Q: The target is a DUF2470 domain-containing protein from Actinomycetes: MNDDHADDALLICRVLGGQPDAQRAVTHGLDSEAMHFTAWTGATSVEVSVPFDEPVHERPQLRLAVVRLHDRACDAAGLPRRAH

The starting binder is an antibody Fv: VH: QVQLVQSGAEVKKPGASVKVSCKASGYSFLIYTIHWVRQAPGQGLEWMGTIFPYQGKTNYAQKFQGRVSMTRDTSTSTVYMELSSLRYEDTAVYYCAREQEEKDSSTGEYVVAGLGYWGQGTLVTVSS VL: QSVLTQPASVSGSPGQSITISCTGTSSDVDLLASASWYQQHPGKAPKLMIYEVSQRPSGVSSRFSGSKSGNTASLTISGLQAEDEADYYCFSLASTGIFVFGGGTKLTVL

This is the structural model for those sequences.
């Protein structure tokens, strides 16, 4: 359902990324420390970085860190977590 | 189904305050911005402000700064708009509206699609 | 006075196409970048017709289309019908977190 998509980059940017006014967002990267997004208000954009709880050094750990970040956004917003 | 149900009509004297409620149902209340919009008799739509219910962040039109307060109660999924120091020109129908998201067919990402869900409106009459 | 200017009224005959304009001032970078359009029949809440300048929500007739050129957004209604008689408003982000409606246009179908 459109109204309950918890993995939305927009949700993460609004809830965890300090961008409550954003109208659109895309994920454009991640590294050992954070996920990186571009968020828009109209035609104006801002780069947003949302750090993982812990730095990540290996690819399997990176995937888990992404899942945990999405879970954190869901918890903060009062949404059910996604199945892993 | 997304529903926004507003409190009933109000009659107020000049100088009083009014607080209009908007009870939301059928969706995840915290994650969608609510707008307040009013319409005086025979006039156009006037944007008043927004509230993002997650932490209660508000933005107000400059015209209403200092007279408007938008709040929410997360336990009842309700937003409120309070307008103080009422004048005759504040006579209007007051609407709450929720942003709608749509999937962009070209990118597959969700985007805010304007104000897709509206309350029924609350008539506030300011008279002596 | 709105920063978005619409004509006060427009009219057309059944079957014709009409266009309603919404012109902004030149100074705001976000103005009309994500314009939306609303139809309002008397006594009713507004209905979203167009978003993101030119996109239609599900359930809105393809007779409604939107466009933008410079500082002017346009709503075009083709194959005009009696039920299209209503007030029409453009709506835009004016600055971060701040929005504005145009003054509205009354469409009459003759």
């Amino acid at each position: 359902m459109n109204d309950d998509h918890a993995d939305d980059a927009l949700l993460i940017c609004r809830v965890l990324g300090g961008q409550p006014d954003a109208q659109r967002a895309v994920t454009h990267g991640l590294d050992s420390e954070a996920m990186h997004f571009t968020a828009w208000t109209g035609a104006t954009s801002v780069e947003v970085s949302v750090p993982f709880d812990e730095p990540v050094h290996e690819r399997p750990q990176l995937r888990l860190a992404v899942v945990r970040l999405h879970d954190r956004a869901c918890d903060a917003a009062g949404l059910p977590r996604r199945a892993h | 189904q997304v529903q926004l149900v507003q409190s009933g009509a109000e009659v107020k004297k000049p100088g009083a305050s009014v607080k209009v409620s908007c009870k939301a149902s059928g969706y995840s209340f915290l994650i969608y911005t609510i707008h307040w919009v009013r319409q005086a008799p025979g006039q156009g739509l006037e944007w008043m402000g927004t509230i993002f219910p997650y932490q209660g962040k508000t933005n107000y039109a400059q015209k209403f700064q200092g007279r408007v307060s938008m709040t929410r109660d997360t336990s009842t999924s309700t937003v409120y708009m309070e307008l103080s120091s009422l004048r005759y020109e504040d006579t209007a129908v007051y609407y709450c509206a929720r942003e709608q998201e749509e999937k962009d067919s070209s990118t597959g990402e969700y985007v805010v699609a304007g104000l897709g869900y509206w309350g029924q409106g609350t008539l506030v009459t300011v008279s002596s | 006075q709105s920063v978005l200017t619409q004509p006060a009224s427009v009219s057309g005959s059944p079957g014709q196409s009409i266009t309603i304009s919404c012109t902004g001032t030149s100074s705001d970078v976000d103005l009309l970048a994500s314009a939306s359009w609303y139809q309002q029949h008397p006594g009713k809440a507004p209905k979203l017709m167009i978003y993101e300048v030119s996109q239609r929500p599900s359930g809105v007739s393809s007779r409604f289309s939107g466009s933008k050129s410079g500082n002017t957004a346009s709503l075009t209604i083709s194959g005009l019908q009696a039920e299209d008689e209503a007030d029409y408003y453009c709506f835009s982000l004016a600055s971060t977190g701040i929005f504005v409606f145009g003054g509205g246009t009354k469409l009459t179908v003759l």

Where do they meet?

A: The heavy chain's first two binding loops cover a hydrophobic patch of target Leu11, Val15, Ala76, Ala77 and Leu79. Target Asp3, Arg14 and Asp21 form salt bridges with the heavy chain, whose third loop runs along target Gln23 and Arg24. The light chain reaches target Asp21, Thr41 and Thr44. Numbering is sequential along each chain, with no antibody scheme. All structures and outcomes here are computed predictions, not experimental findings.

Q: Heavy Glu99 forms a salt bridge with target Arg14. What does heavy Glu99→Gln do to binding?

A: Predicted binding is about the same, so the start remains the working design. Heavy Gln99 only grazes the arginine, and heavy Arg98 loses its bridge to target Asp3. However, target Arg14 gains a hydrogen bond from heavy Thr33 and a bridge from heavy Glu101, which may compensate.

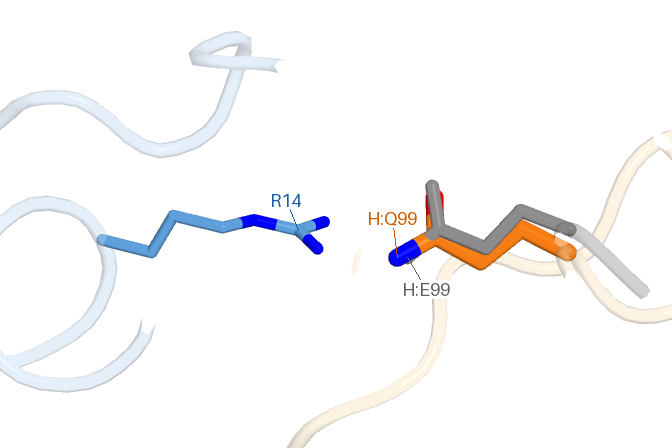
Heavy Glu99→Gln beside target Arg14, with the old side chain gray, the new one orange and the target blue. Only one of the repeated predictions is pictured each time, with dashes for its possible hydrogen bonds; some don't hold up in repeat predictions, and the text doesn't count them.

Q: Would heavy Gly26→Tyr + Thr33→Ser + Glu101→Gly + light Phe99→Leu be expected to loosen the grip? Heavy Glu101 hydrogen-bonds to target His5 and lies near target Asp8; the others brush target Asp3, Arg14 and Gln23, respectively.

A: Yes, the modelled grip loosens greatly. No reliable pose emerges, so contacts cannot show which substitution is responsible.

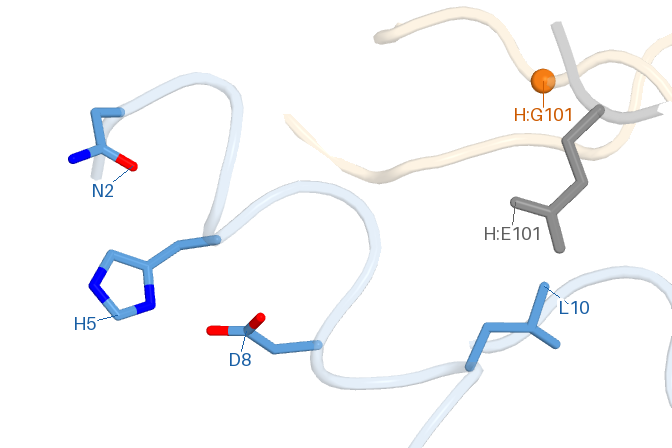
Heavy Glu101→Gly with target Asn2, His5, Asp8 and Leu10.

Q: Heavy Phe52 rests against target Arg14 and Pro20. Is heavy Phe52→Val a downgrade?

A: Yes, a large predicted downgrade, with the binder's placement uncertain. An aromatic ring offers a broad face to arginine and proline, and valine is probably too small to replace it.

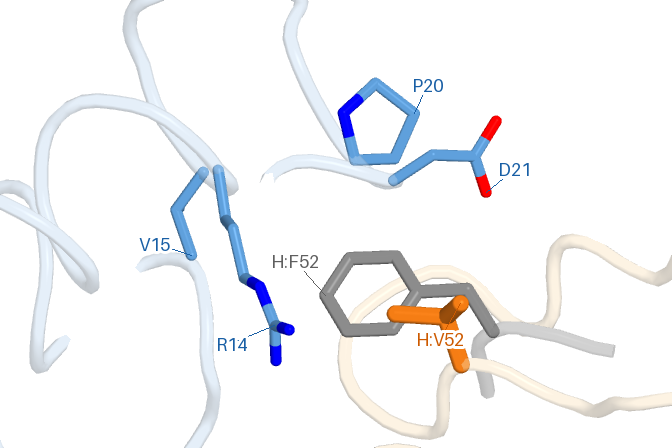
Heavy Phe52→Val with target Arg14, Val15, Pro20 and Asp21.

Q: Does heavy Ile31→His + Glu109→Phe + Val112→Ser + light Ala33→Phe weaken predicted binding? Heavy Ile31 contacts target Leu11, Ala77 and Leu79, heavy Glu109 meets target Val26, and heavy Val112 pairs backbones with target Gln23. Light Ala33 skims target Ala43.

A: Yes, computed binding falls sharply, without a dependable pose. Polar histidine may suit the hydrophobic patch poorly, but its effect is not isolated.

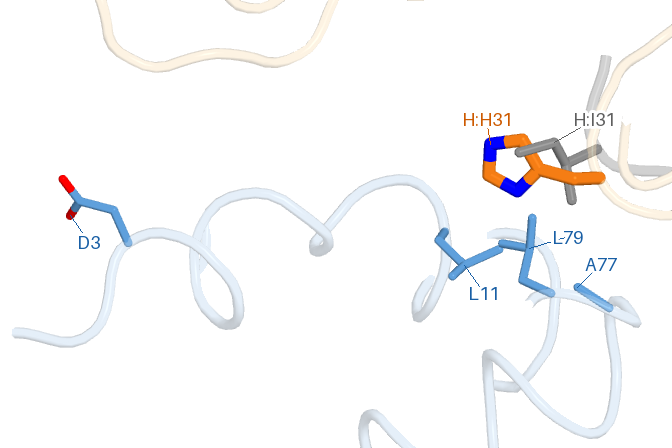
Heavy Ile31→His with target Asp3, Leu11, Ala77 and Leu79.

Q: Is heavy Tyr32→Trp + Thr33→Ile + Arg98→Ser + Tyr117→Trp expected to bind better or worse? Target Asp3 has a backbone hydrogen bond with heavy Tyr32, a bridge with heavy Arg98 and faint contact with heavy Tyr117. Heavy Thr33 grazes target Arg14.

A: Far worse, by prediction, and the variant finds no convincing position. Removing several polar groups while adding bulk could be the cause.

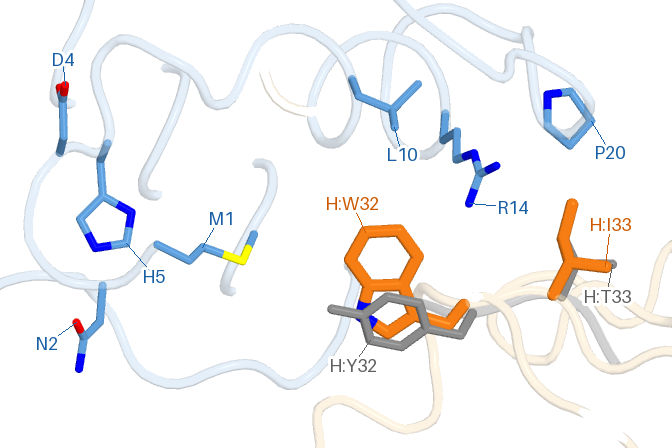
Heavy Tyr32→Trp + Thr33→Ile with target Met1, Asn2, Asp4, His5, Leu10 and Arg14.

Q: Light Phe99 only just reaches target Gln23. What follows from light Phe99→Val?

A: Predicted binding becomes much weaker, and the pose is unresolved. So faint a contact does not explain the loss. The ring may support the neighbouring loops where the heavy and light chains meet.

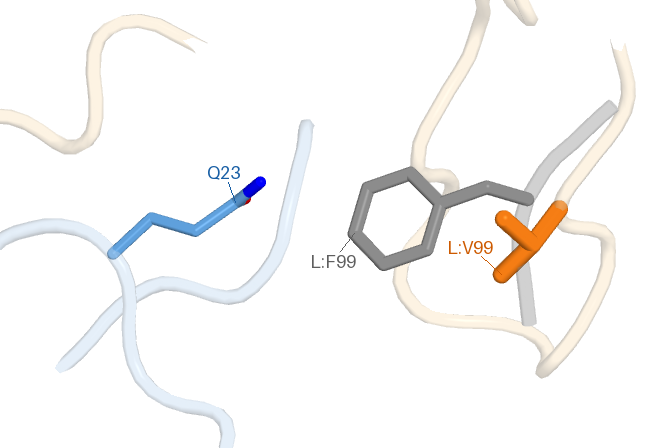
Light Phe99→Val beside target Gln23.

Q: Heavy Tyr54 lies on target Val15, Ala76 and Ala77, while heavy Lys103 has no lasting target contact. Is heavy Tyr54→Phe + Lys103→Arg predicted to lose grip?

A: No, the grip is expected to tighten, and this becomes the working design. Heavy Phe54 keeps the same partners, and heavy Arg103 brushes target Asp4. Heavy Ile31 gains contact with target His5, while heavy Arg98 loses its bridge to target Asp3. Phenylalanine plausibly suits the nonpolar patch, but either substitution could supply the gain.

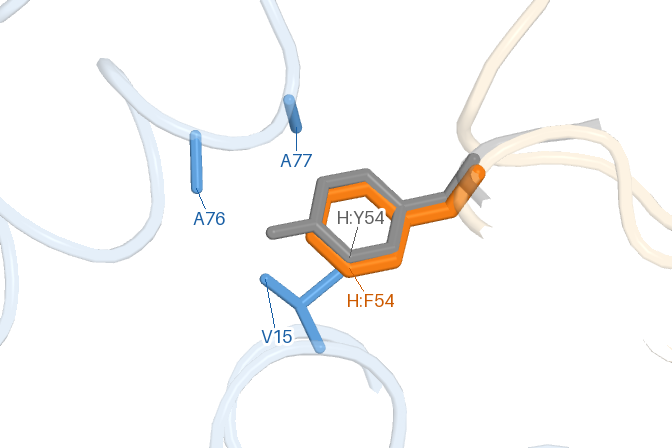
Heavy Tyr54→Phe with target Val15, Ala76 and Ala77.

Q: Heavy Glu99 still bridges to target Arg14, and heavy Tyr117 now skims target Met1. Is heavy Glu99→Tyr + Tyr117→Val a step down?

A: Yes, a steep one in the predictions, leaving no trustworthy pose. Tyrosine may crowd the arginine, or valine may deprive the loop's base of support.

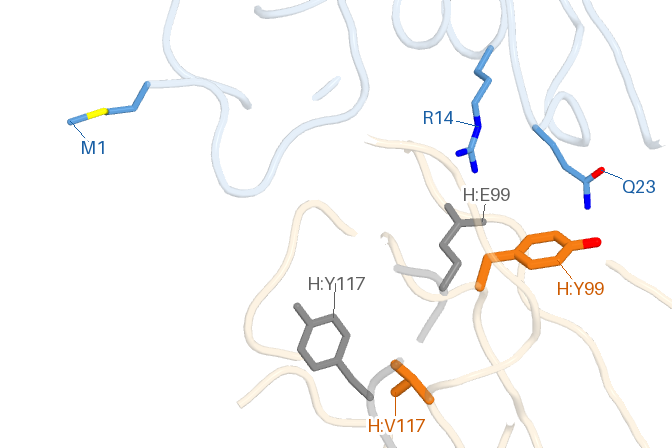
Heavy Glu99→Tyr + Tyr117→Val with target Met1, Arg14 and Gln23.

Q: Does heavy Ser28→Arg + Phe52→Pro + Glu99→Asp + light Thr96→Asp weaken computed binding? Heavy Ser28 grazes target Asp3 and Leu79, and heavy Phe52 and Glu99 both engage target Arg14. Light Thr96 touches target Asp21 and hydrogen-bonds to target Thr41.

A: Yes, modelled binding is far weaker, with no settled placement. Losing the heavy Phe52 ring is a likely contributor, given the valine result, and light Asp96 might repel target Asp21.

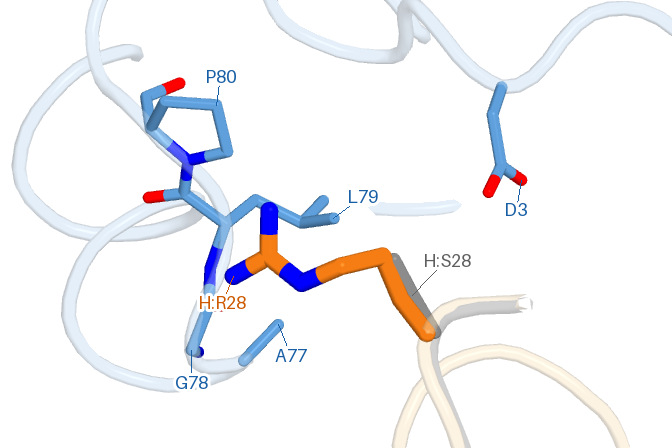
Heavy Ser28→Arg, overlaid on the working design's pose, with target Asp3, Ala77, Gly78, Leu79 and Pro80.

Q: Heavy Glu99→Trp + Thr107→Asn replaces the acidic partner of target Arg14 and a residue with no regular target contact. Better or worse?

A: Much worse in predicted binding. Heavy Trp99 leans on target Arg14 without the salt bridge, and heavy Asn107 brushes target Arg24. Heavy Ser28 gains contact with target Leu79, and the heavy Ile31 backbone bonds to target Arg14. Since glutamine is tolerated at heavy position 99, bulk seems a likelier problem than lost charge alone, though the second substitution may contribute.

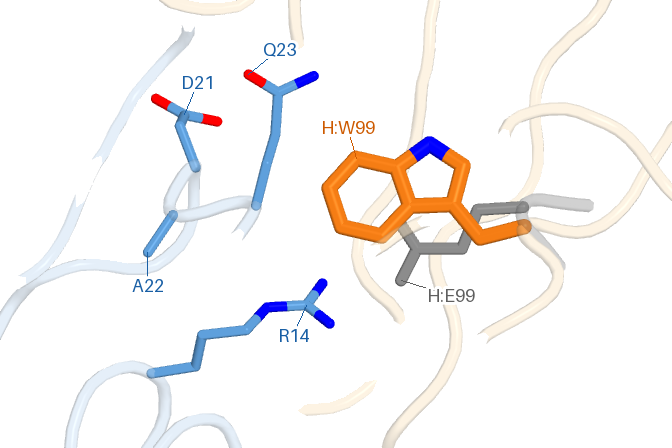
Heavy Glu99→Trp with target Arg14, Asp21, Ala22 and Gln23.

Q: Heavy Gln100 makes no consistent contact with the target. What is the consequence of heavy Gln100→Met?

A: Computed binding becomes stronger, and the substitution joins the working design. Methionine makes no consistent contact either, so the interface does not explain the gain. It may improve packing within the antibody.

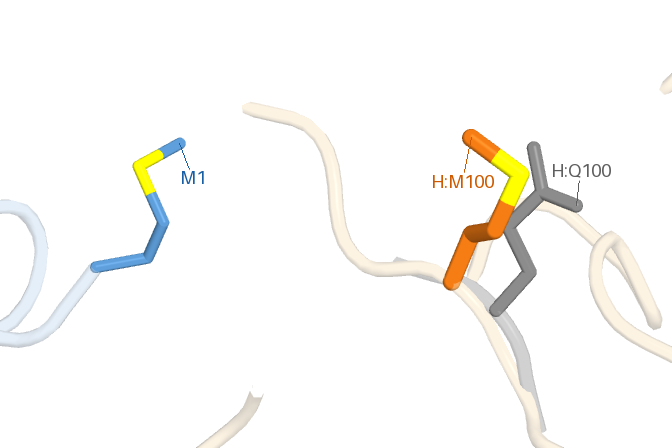
Heavy Gln100→Met with target Met1.

Q: Would heavy Phe54→Leu + Lys57→Arg + Tyr110→Leu + light Ser95→Asn be expected to lose grip? Heavy Phe54 covers target Val15, Ala76 and Ala77, and heavy Lys57 meets target Pro20 and bridges to Asp21. Heavy Tyr110 hydrogen-bonds to target Asp7, rests on Asp8 and Ala9, and pairs backbones with Ala25. Light Ser95 skims target Thr41.

A: Yes, the predicted grip loosens greatly, and the pose shifts. Heavy Leu54 keeps only target Val15, heavy Leu110 makes just glancing contacts, and light Asn95 has no steady partner. Heavy Arg57 preserves lysine's contacts. Heavy Leu30 loses target Ala77, and heavy Ile31 and Tyr32 lose their interactions with target His5. New contacts, including a bridge from heavy Arg103 to target Asp7, apparently cannot offset this. The leucines probably cover too little of the surface the rings occupied.

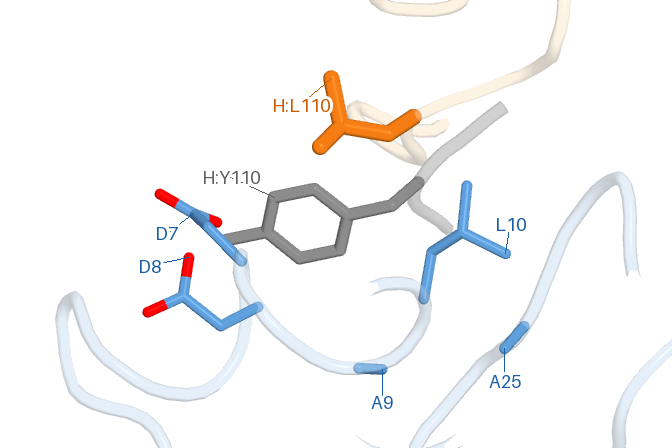
Heavy Tyr110→Leu with target Asp7, Asp8, Ala9, Leu10 and Ala25.

Q: Is heavy Gln55→Asn + Glu101→Leu + Val111→Phe + light Leu93→Pro a downgrade? Heavy Gln55 grazes target Pro20, heavy Glu101 touches target Leu10 near Asp8, and heavy Val111 contacts target Arg24. Light Leu93 brushes target Gln23, Thr41 and Gly42.

A: No, it is a predicted upgrade and becomes the working design. Heavy Leu101 keeps target Leu10 without placing a negative charge beside target Asp8. Heavy Phe111 lies against target Arg24, light Pro93 settles on target Gly42, and heavy Asn55 remains peripheral. Heavy Asp104 takes over a bridge to target Arg24 from heavy Glu109, which leaves target Val26, bonds to the target Ala9 backbone and now sits near target Asp8. A nonpolar partner for leucine and a ring against arginine are plausible benefits, but neither is isolated.

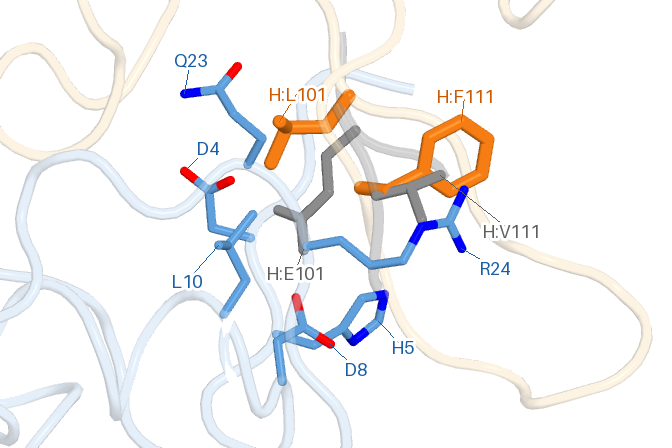
Heavy Glu101→Leu + Val111→Phe with target Asp4, His5, Asp8, Leu10, Gln23 and Arg24.

Q: Heavy Lys57 still meets target Pro20 and Asp21, while heavy Tyr110 now rests on target His5 and Asp8. Does heavy Lys57→Ser + Tyr110→Phe weaken predicted binding?

A: No, modelled binding looks unaffected, and the working design stays. Heavy Ser57 keeps target Pro20 but loses the salt bridge. Heavy Phe110 contacts target Asp7, with a backbone hydrogen bond, and heavy Glu109 regains target Val26. The bridge and hydroxyl seem dispensable, unless these gains mask their loss.

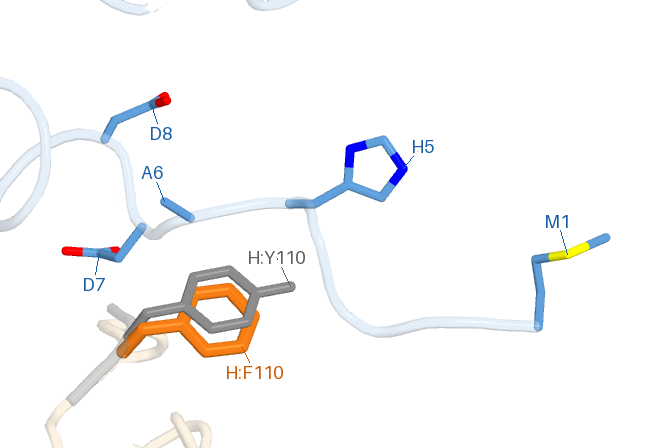
Heavy Tyr110→Phe with target Met1, His5, Ala6, Asp7 and Asp8.

Q: Is heavy Thr33→Glu + Glu109→His + Phe111→Glu + Val112→His predicted to bind better or worse? In that order, the old residues graze target Arg14, bond to target Ala9, lie against target Arg24 and pair backbones with target Gln23.

A: Far worse is the prediction, with no credible pose. Three closely spaced substitutions may disturb how the third heavy loop fits the target strand, though there are no contacts to confirm it.

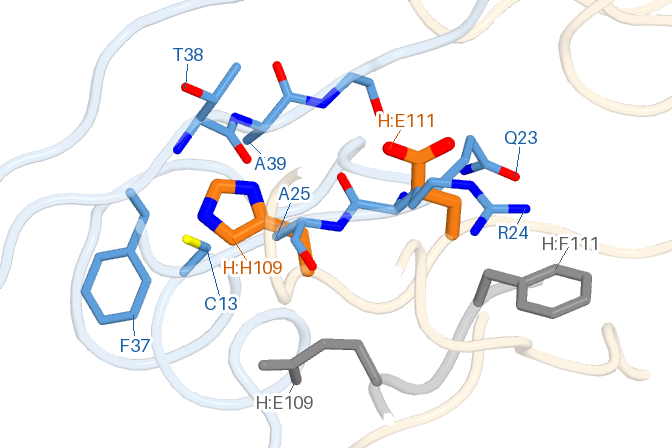
Heavy Glu109→His + Phe111→Glu, overlaid on the working design's pose, with target residues including Gln23, Arg24, Ala25 and Trp40.

Q: Heavy Phe54 covers target Val15, Ala76 and Ala77. What does the reversal, heavy Phe54→Tyr, do?

A: Predicted binding is essentially unchanged, so phenylalanine stays. Tyrosine covers the same residues, and heavy Glu109 no longer sits close to target Asp8. The ring seems to matter more than the hydroxyl. The earlier gain may therefore owe something to heavy Arg103, although the surrounding sequence now differs.

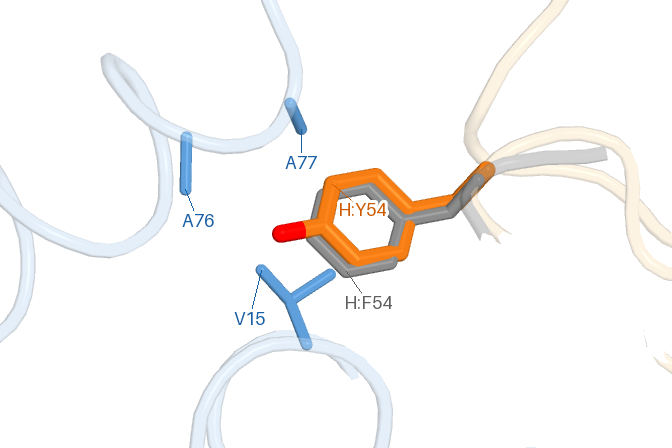
Heavy Phe54→Tyr with target Val15, Ala76 and Ala77.

Q: Heavy Ser28 now skims target Asp4 and Leu79. Would heavy Ser28→Lys loosen the modelled grip?

A: No, the computed grip stays about the same, and the substitution is not kept. Lysine lies against target Leu79, but this contact is perhaps too exposed to add much.

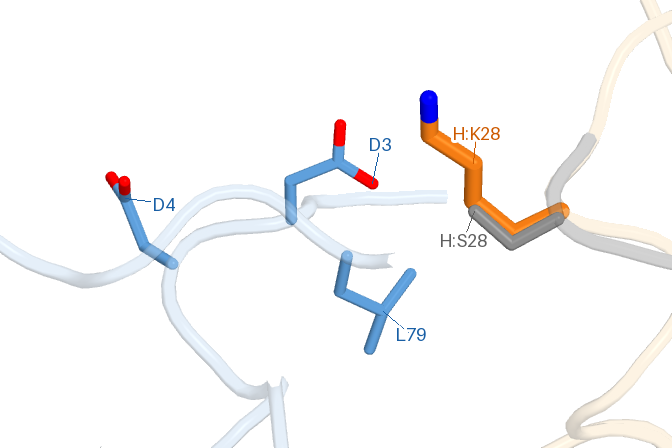
Heavy Ser28→Lys with target Asp3, Asp4 and Leu79.

Q: Which design is best overall?

A: The one carrying heavy Tyr54→Phe + Gln55→Asn + Gln100→Met + Glu101→Leu + Lys103→Arg + Val111→Phe + light Leu93→Pro. It has a confidently modelled interface and is predicted to bind far better than the start.

Its sequence is: VH: QVQLVQSGAEVKKPGASVKVSCKASGYSFLIYTIHWVRQAPGQGLEWMGTIFPFNGKTNYAQKFQGRVSMTRDTSTSTVYMELSSLRYEDTAVYYCAREMLERDSSTGEYFVAGLGYWGQGTLVTVSS VL: QSVLTQPASVSGSPGQSITISCTGTSSDVDLLASASWYQQHPGKAPKLMIYEVSQRPSGVSSRFSGSKSGNTASLTISGLQAEDEADYYCFSPASTGIFVFGGGTKLTVL

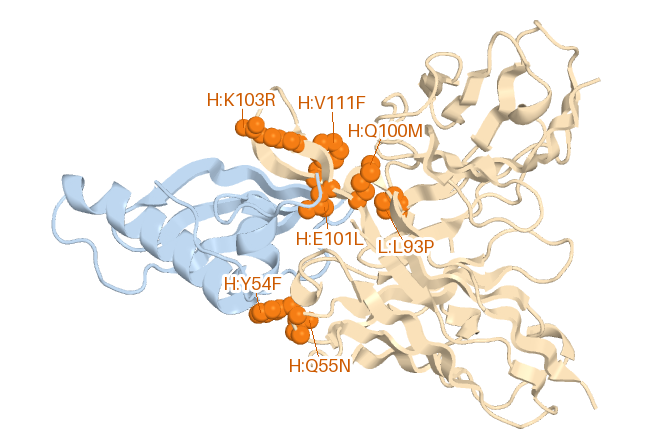
The whole final complex, with the target pale blue, the binder pale orange and side chains that differ from the start as orange spheres.

Q: What does this target want from a binder?

A: The predictions favor aromatic rings at heavy position 52, against target Arg14 and Pro20, and at heavy position 54, where phenylalanine or tyrosine covers target Val15, Ala76 and Ala77. Heavy Leu30 and Ile31 complete that hydrophobic cover. Heavy position 99 suits glutamate or glutamine beside target Arg14.

The favored third heavy loop pairs its Val112 backbone with target Gln23 and keeps a ring at position 110. It also sets heavy Leu101 on target Leu10 and heavy Phe111 on target Arg24, though their support comes only from a combined variant. Heavy Met100 and light Phe99 are favored even where they show little direct contact.

The predictions argue against shrinking heavy Phe52 or light Phe99 to valine. Less directly, they discourage bulky rings at heavy position 99, leucine in place of the rings at heavy positions 54 and 110, and replacing heavy Glu109 and Val112 together.